The target is 50S ribosomal protein L25 from Micrococcaceae, possibly a single domain of it: MSEIKITAEPRTDFGKGYARRIRAVGDIPAVIYGNGKEPKHVTLPGHETTLAVRNKDVVLVIEVDGEQFKTRVQDIQRHPIRPELQHIDLLFVD

The starting binder is a nanobody, numbered sequentially along its chain: QVQLVESGGGLVQPGRSLRLSCAASGYTGIFRLMAWYRQAPGKQRELVASIHYKGIPYYADSVKGRFTISRDNGKNTVYLQMNSLKPEDTAVYYCNVSDPSYWGQGTQVTVSS

The predicted pose of the binder on its target:
Amino acid sequence: MSEIKITAEPRTDFGKGYARRIRAVGDIPAVIYGNGKEPKHVTLPGHETTLAVRNKDVVLVIEVDGEQFKTRVQDIQRHPIRPELQHIDLLFVD
Amino acid sequence: QVQLVESGGGLVQPGRSLRLSCAASGYTGIFRLMAWYRQAPGKQRELVASIHYKGIPYYADSVKGRFTISRDNGKNTVYLQMNSLKPEDTAVYYCNVSDPSYWGQGTQVTVSS
Repeated sequence: MSEIKITAEPRTDFGKGYARRIRAVGDIPAVIYGNGKEPKHVTLPGHETTLAVRNKDVVLVIEVDGEQFKTRVQDIQRHPIRPELQHIDLLFVD
Repeated sequence: QVQLVESGGGLVQPGRSLRLSCAASGYTGIFRLMAWYRQAPGKQRELVASIHYKGIPYYADSVKGRFTISRDNGKNTVYLQMNSLKPEDTAVYYCNVSDPSYWGQGTQVTVSS
């Protein structure tokens, strides 16, 4: 079982134009949810994250605001034509 | 233009139930999260419950076991079943959707004898 650490930024702007701006710089909007915990909205680094999720069984250790959270990939939204990831849904794990 | 319309608020006695609904119109996709927040006078707005489009919910500790959140993805509608209501549940309840984010205008819930 591989664990890969990803440094994320919290995000508070969820408007349609905001998500487009995140993707325009090559990053990926994401949400972390489940396990009885309050959902977290974050921005993941695009290249690093794309490589990490090639293995859907990967454990992503998300570092945001000085805290680390173990997660698993639940769903990946891909652009229908371009190779970029559009959004990632992550589940909190213990 | 996306509009959120809440319904189901009102005045009820303690121990009774209410069901809130929030329908989103003007959006053709599926929102990632749909949520209910509440704000009592003089307090900060707080998350009450949320539900991911795959159906996994979150509940604040103060409402666990009493409130149930659900959603109908086909109608872009989120519901909050509020049972065993207490005076401390009195607040304006706001519907929120995420990615993209929109807010409703709120509906008043008052729990009083």

All structures and binding outcomes here come from computation, and none has been measured.

The first step is K54→R/D99→L. In the binder's CDR2, K54 forms a salt bridge with target D75, while D99 in CDR3 pairs with target R11 and hydrogen-bonds to target H41. The variant's predicted grip on the target loosens, so the starting design remains the parent, the best design so far. No reliable bound structure emerges. Arginine keeps a positive charge whereas leucine cannot pair with R11, which makes D99→L the likelier cause, though the two are not tested apart.

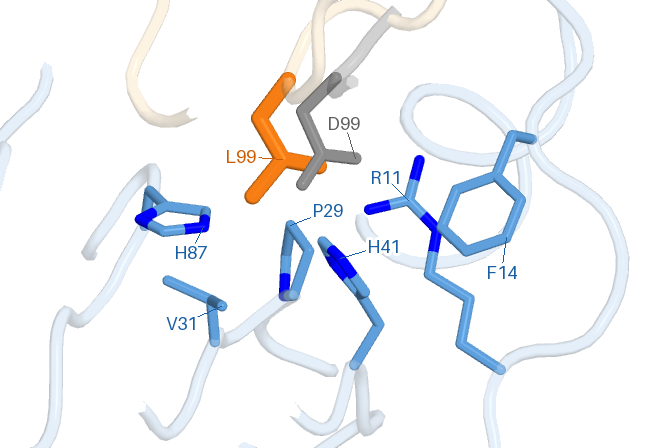
D99→L near target R11, H41 and H87, with the old side chain in gray, the new one in orange and target residues in blue. Dashes in these pictures mark polar contacts in a single prediction; the text goes by what most predictions agree on, which may be fewer bonds.

The next step is K54→N/S98→N/S101→N. Binder K54 pairs with target D75. In CDR3, S98 grazes target H41, and S101 lies against target F14, sharing a backbone hydrogen bond with it. Relative to the parent, these mutations strengthen the predicted association, and the variant becomes the new parent. N54 trades the salt bridge for a hydrogen bond to target Y33, N98 rests against H41 and hydrogen-bonds to it, and N101 keeps the F14 contacts. Binder Y53 loses a hydrogen bond to target D89. The new amide bonds plausibly outweigh the losses, but no single mutation can be credited.

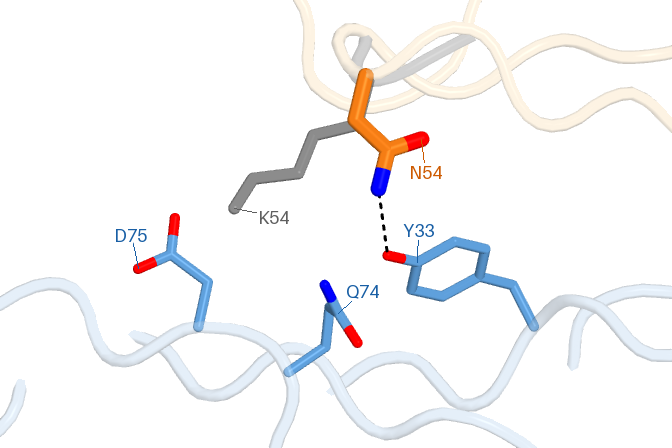
K54→N with target Y33, Q74 and D75.

L33→M changes a CDR1 leucine that rests on target P39. Set against the parent, the variant is about equal in computed binding and is not kept. Methionine touches the same proline and gains no other partner, so one flexible hydrophobic side chain seems to stand in for another.

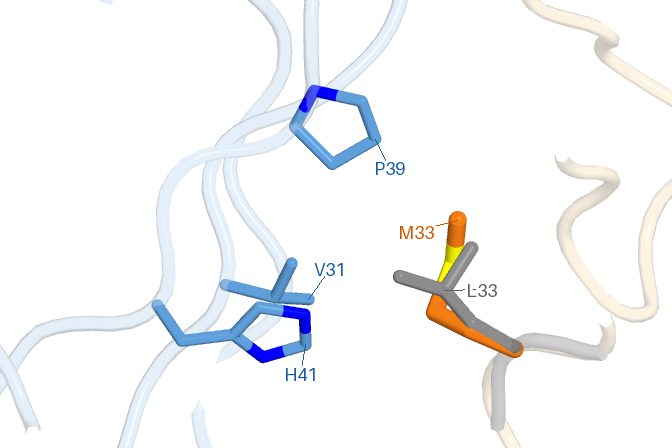
L33→M with target V31, P39 and H41.

D99→E lengthens the binder's acidic partner for target R11 by one carbon. When it is introduced, predicted binding is essentially unchanged, and the parent keeps D99. Glutamate preserves the salt bridge and adds a hydrogen bond to target H87. The charge may matter more here than the exact reach, and an extra hydrogen bond need not bring a net gain.

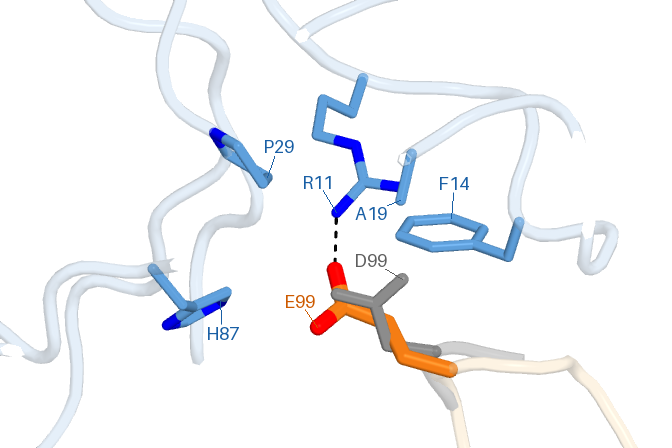
D99→E with target R11, F14 and H87.

T28→I/S50→T alters CDR1 and CDR2. Binder T28 has no lasting contact with the target, and S50 only brushes target P39. Upon these mutations, the complex is predicted to form more readily, and both are carried forward. I28 still makes no stable contact, while T50 now sits against P39. Threonine's extra methyl group suits the nonpolar proline ring and is the more apparent explanation, although an indirect effect of I28 cannot be excluded.

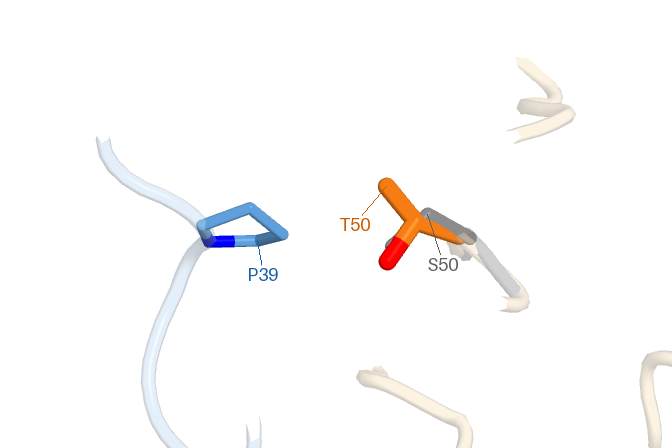
S50→T with target P39.

D99→R/P100→V/Y102→D reworks CDR3. Binder D99 pairs with target R11, P100 lightly touches target F14, G15 and K16, and Y102 skims K16. The modelled grip loosens, and the parent stands. R99 lies against F14 and target H41 without the salt bridge, V100 only grazes F14, and D102 finds no steady partner. Binder N98 also loses its hydrogen bond to H41, and binder R32 its contact with target V31. Placing a positive charge near R11 is a likely cost, and removing the proline may also relax the loop's shape.

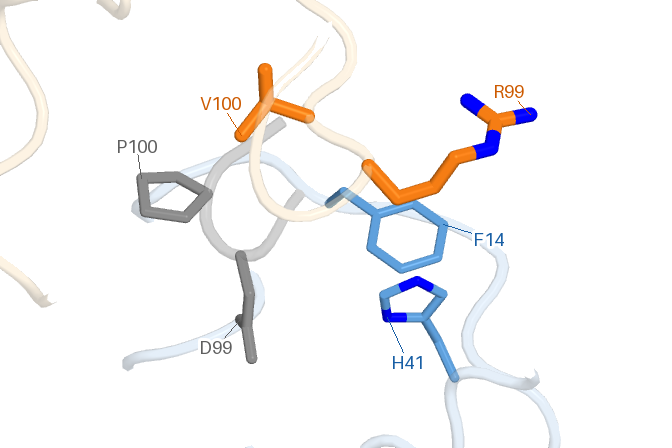
D99→R and P100→V with target F14 and H41, the old binder laid onto the new pose.

In L33→I/H52→Y/Y53→T, binder L33 starts on target P39. In CDR2, H52 lies against target Y33 and hydrogen-bonds to target D89, and Y53 hydrogen-bonds to target D75. Relative to the parent, the predicted association is much weaker, and the mutations are dropped. The variant cannot be placed on the target with confidence, so its contacts are unknown. Tyrosine may be too large for the histidine's place between Y33 and D89, but the other changes could contribute.

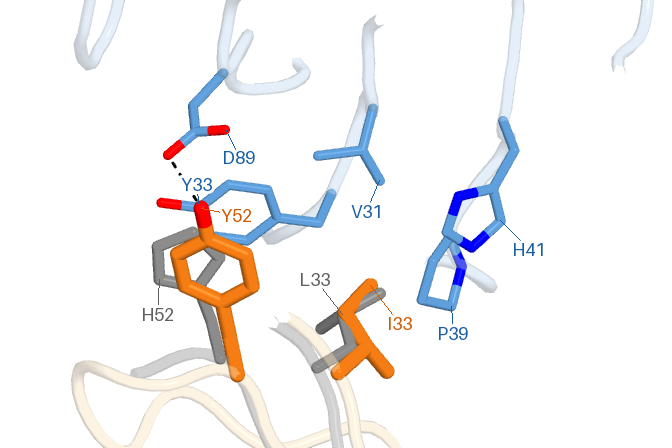
H52→Y and L33→I with target V31, Y33, P39 and D89.

Y53→I removes the binder hydroxyl that bonds to target D75. Compared with the parent, the variant shows much the same computed binding, and Y53 stays. Isoleucine makes no persistent contact, and its neighbors adjust. Binder R32 gains a salt bridge to D75 and leans on target Q77, while giving up its contact with target V31 and its hydrogen bonds to Q77 and target H87. Binder H52 settles against target D89. The tyrosine's bond appears dispensable, perhaps because this rearrangement compensates.

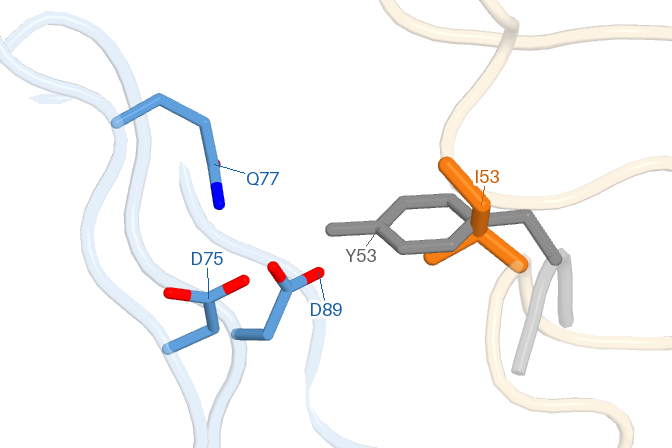
Y53→I with target D75, Q77 and D89.

L33→N/Y53→H/I56→M replaces the binder's leucine on target P39, its tyrosine bonded to target D75, and a CDR2 isoleucine resting on target Y33. With these mutations in the parent, predicted binding is greatly weakened, and none is kept. No dependable pose is found. Since position 53 has already tolerated isoleucine, suspicion falls more on the other two: asparagine puts a polar group against proline, and methionine may fit the tyrosine ring less snugly.

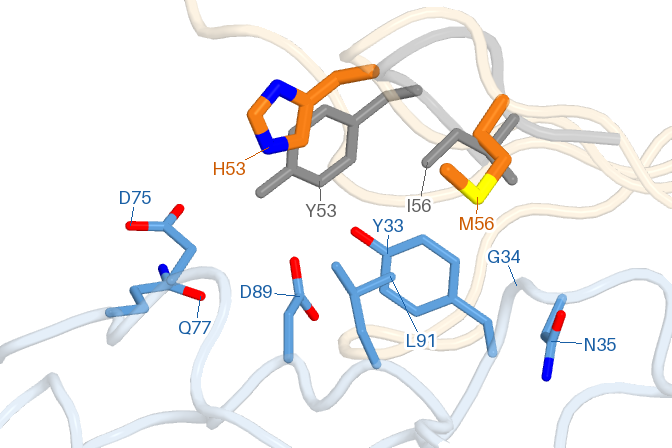
I56→M and Y53→H with target Y33, D75, D89 and L91.

The next step is N54→H/Y58→F/D99→N. Binder N54 touches and hydrogen-bonds to target Y33, Y58 in CDR2 lies along the target loop from G36 to P39, and D99 pairs with target R11. Upon these mutations, the complex is expected to form far less readily, so the parent is retained. The model offers no trustworthy structure. Each change looks modest, yet together they alter a hydrogen-bonding group, remove a hydroxyl and neutralize the partner of R11. Their separate costs are unknown.

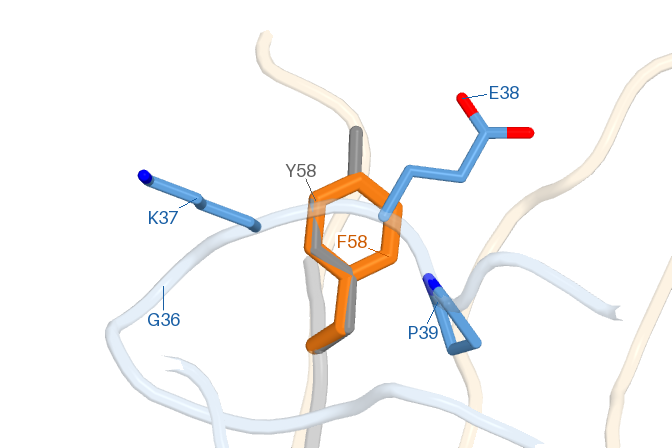
Y58→F with target G36, K37, E38 and P39.

Y53→S/D99→L/N101→D changes the binder residues that hydrogen-bond to target D75, pair with target R11 and hold the backbone of target F14, respectively. The predicted grip loosens sharply, and the variant is discarded. S53 has no stable contact, L99 nestles among target Y18, A19, P29 and H87, and D101 takes over the salt bridge to R11 but loses the F14 contacts. Binder R32 shifts from target V31 to pair with D75, binder Y102 meets target K16, and binder N54 no longer rests on target Y33. Moving the acid along CDR3 apparently does not replace the original arrangement, possibly because the backbone hydrogen bond is lost.

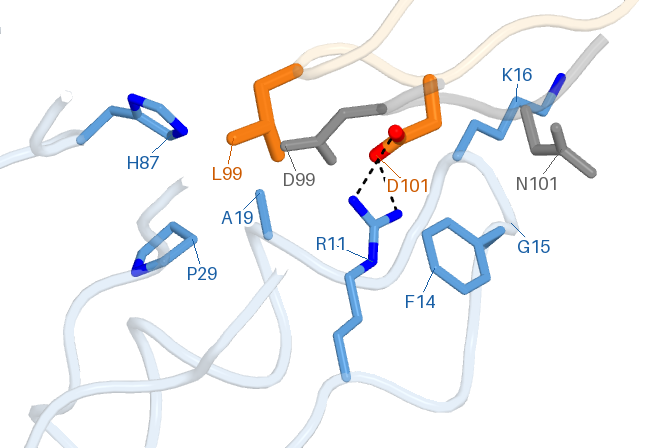
D99→L and N101→D with target R11, F14, A19, P29 and H87.

L33→Y/I56→K replaces two hydrophobic binder residues, L33 on target P39 and I56 on target Y33. Relative to the parent, the modelled association is far weaker, and neither mutation is adopted. No credible pose is available to show why. Lysine brings a charge to a nonpolar contact, and the new tyrosine's hydroxyl may be buried without a partner. Either could be responsible.

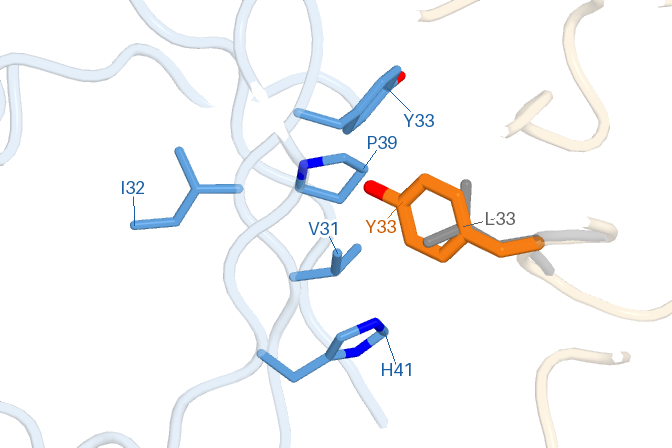
L33→Y with target V31, Y33, P39 and H41, the variant laid onto the parent's pose.

In R32→Y/T50→W/N54→I, the CDR1 arginine starts out touching target V31, hydrogen-bonding to target Q77 and H87, and forming a salt bridge with target D89. Binder T50 sits on target P39, and N54 bonds to target Y33. Set against the parent, the variant is far inferior in predicted binding and is set aside. Its position on the target is unresolved. Losing the arginine's charge, crowding P39 with tryptophan and removing the amide at 54 are all plausible causes.

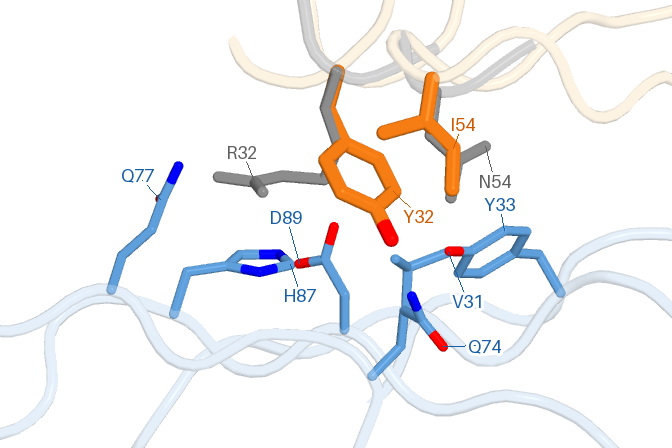
R32→Y and N54→I with target Y33, Q77, H87 and D89, the variant laid onto the parent's pose.

R32→T changes only that binder arginine, with its links to target V31, Q77, H87 and D89. When it is introduced, computed binding is severely weakened, and R32 stays. Again no reliable complex emerges, but here a single mutation is responsible. Threonine is short and neutral, so it presumably can neither reach the same partners nor balance the charge of D89. Losing R32 could also be enough to explain the previous step.

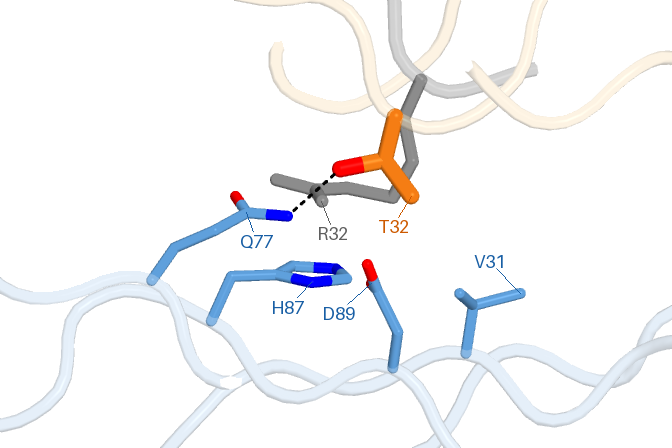
R32→T with target V31, Q77, H87 and D89.

N98→G removes a binder side chain that touches target F14 and hydrogen-bonds to target H41. Upon this mutation, the complex is predicted to form less readily, so N98 is retained. Glycine makes only glancing contact with H41 and target R11. Binder L33 now meets H41, while binder R32 shifts toward target D75 and Q77, weakening its ties to target V31, H87 and D89. The lost hydrogen bond and a more flexible CDR3 probably account for the decline.

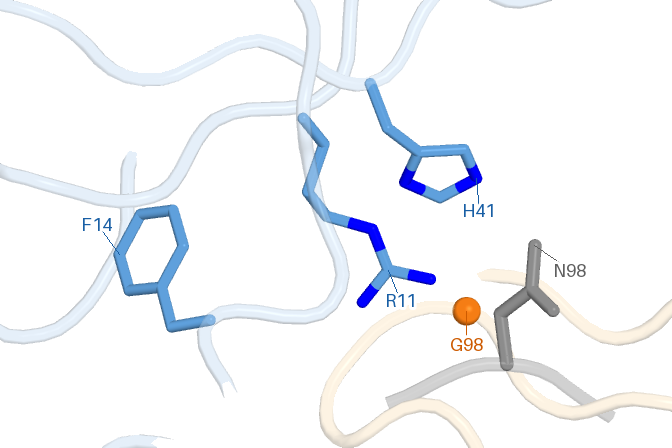
N98→G with target R11, F14 and H41.

L33→F puts an aromatic ring in place of the binder leucine on target P39. The predicted grip tightens, and the variant becomes the parent. Phenylalanine keeps P39 and also reaches target V31, Y33 and H41. Binder H52 gains a hydrogen bond to target Y33, and binder D99 now touches target F14. Meanwhile R32 loses some close contact with V31 and target D89, and Y53 loses its bond to target D75. The broad ring seems to fill space that leucine and methionine leave open. Size alone is therefore unlikely to explain the result of L33→Y/I56→K, which points to the hydroxyl or the lysine.

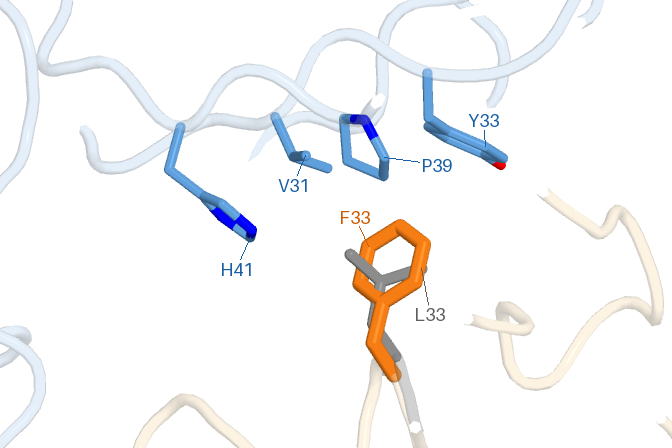
L33→F with target V31, Y33, P39 and H41.

The best design overall carries T28→I/L33→F/S50→T/K54→N/S98→N/S101→N. It has a confidently modelled interface and is predicted to bind far better than the starting nanobody: QVQLVESGGGLVQPGRSLRLSCAASGYIGIFRFMAWYRQAPGKQRELVATIHYNGIPYYADSVKGRFTISRDNGKNTVYLQMNSLKPEDTAVYYCNVNDPNYWGQGTQVTVSS

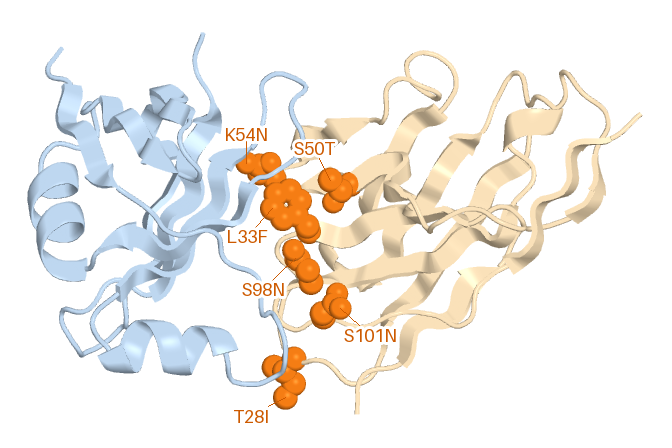
The final complex, with the target in pale blue, the binder in pale orange and the side chains that differ from the start as orange spheres.

For this target, the predictions favor a nonpolar center with charged and hydrogen-bonding groups around it. The firmest evidence, from single mutations, supports arginine at binder position 32 facing target D89, Q77 and H87, phenylalanine at 33 covering target V31, Y33, P39 and H41, and asparagine at 98 bonding to H41. Position 99 appears to need an acid, aspartate or glutamate, opposite target R11.

Less directly, the predictions favor threonine at binder position 50 against target P39, with H52, N54 and I56 gathered around target Y33. Binder Y58 and framework L47 cover the target loop around E38, and position 101 holds the backbone of target F14. Binder position 53 tolerates isoleucine, and a bond to target D75 seems optional.

The changes to avoid are replacing binder R32 with a neutral residue, cutting N98 down to glycine and, judging from combined mutations, removing or reversing the charge at 99 or making the side chains at 33 and 56 more polar.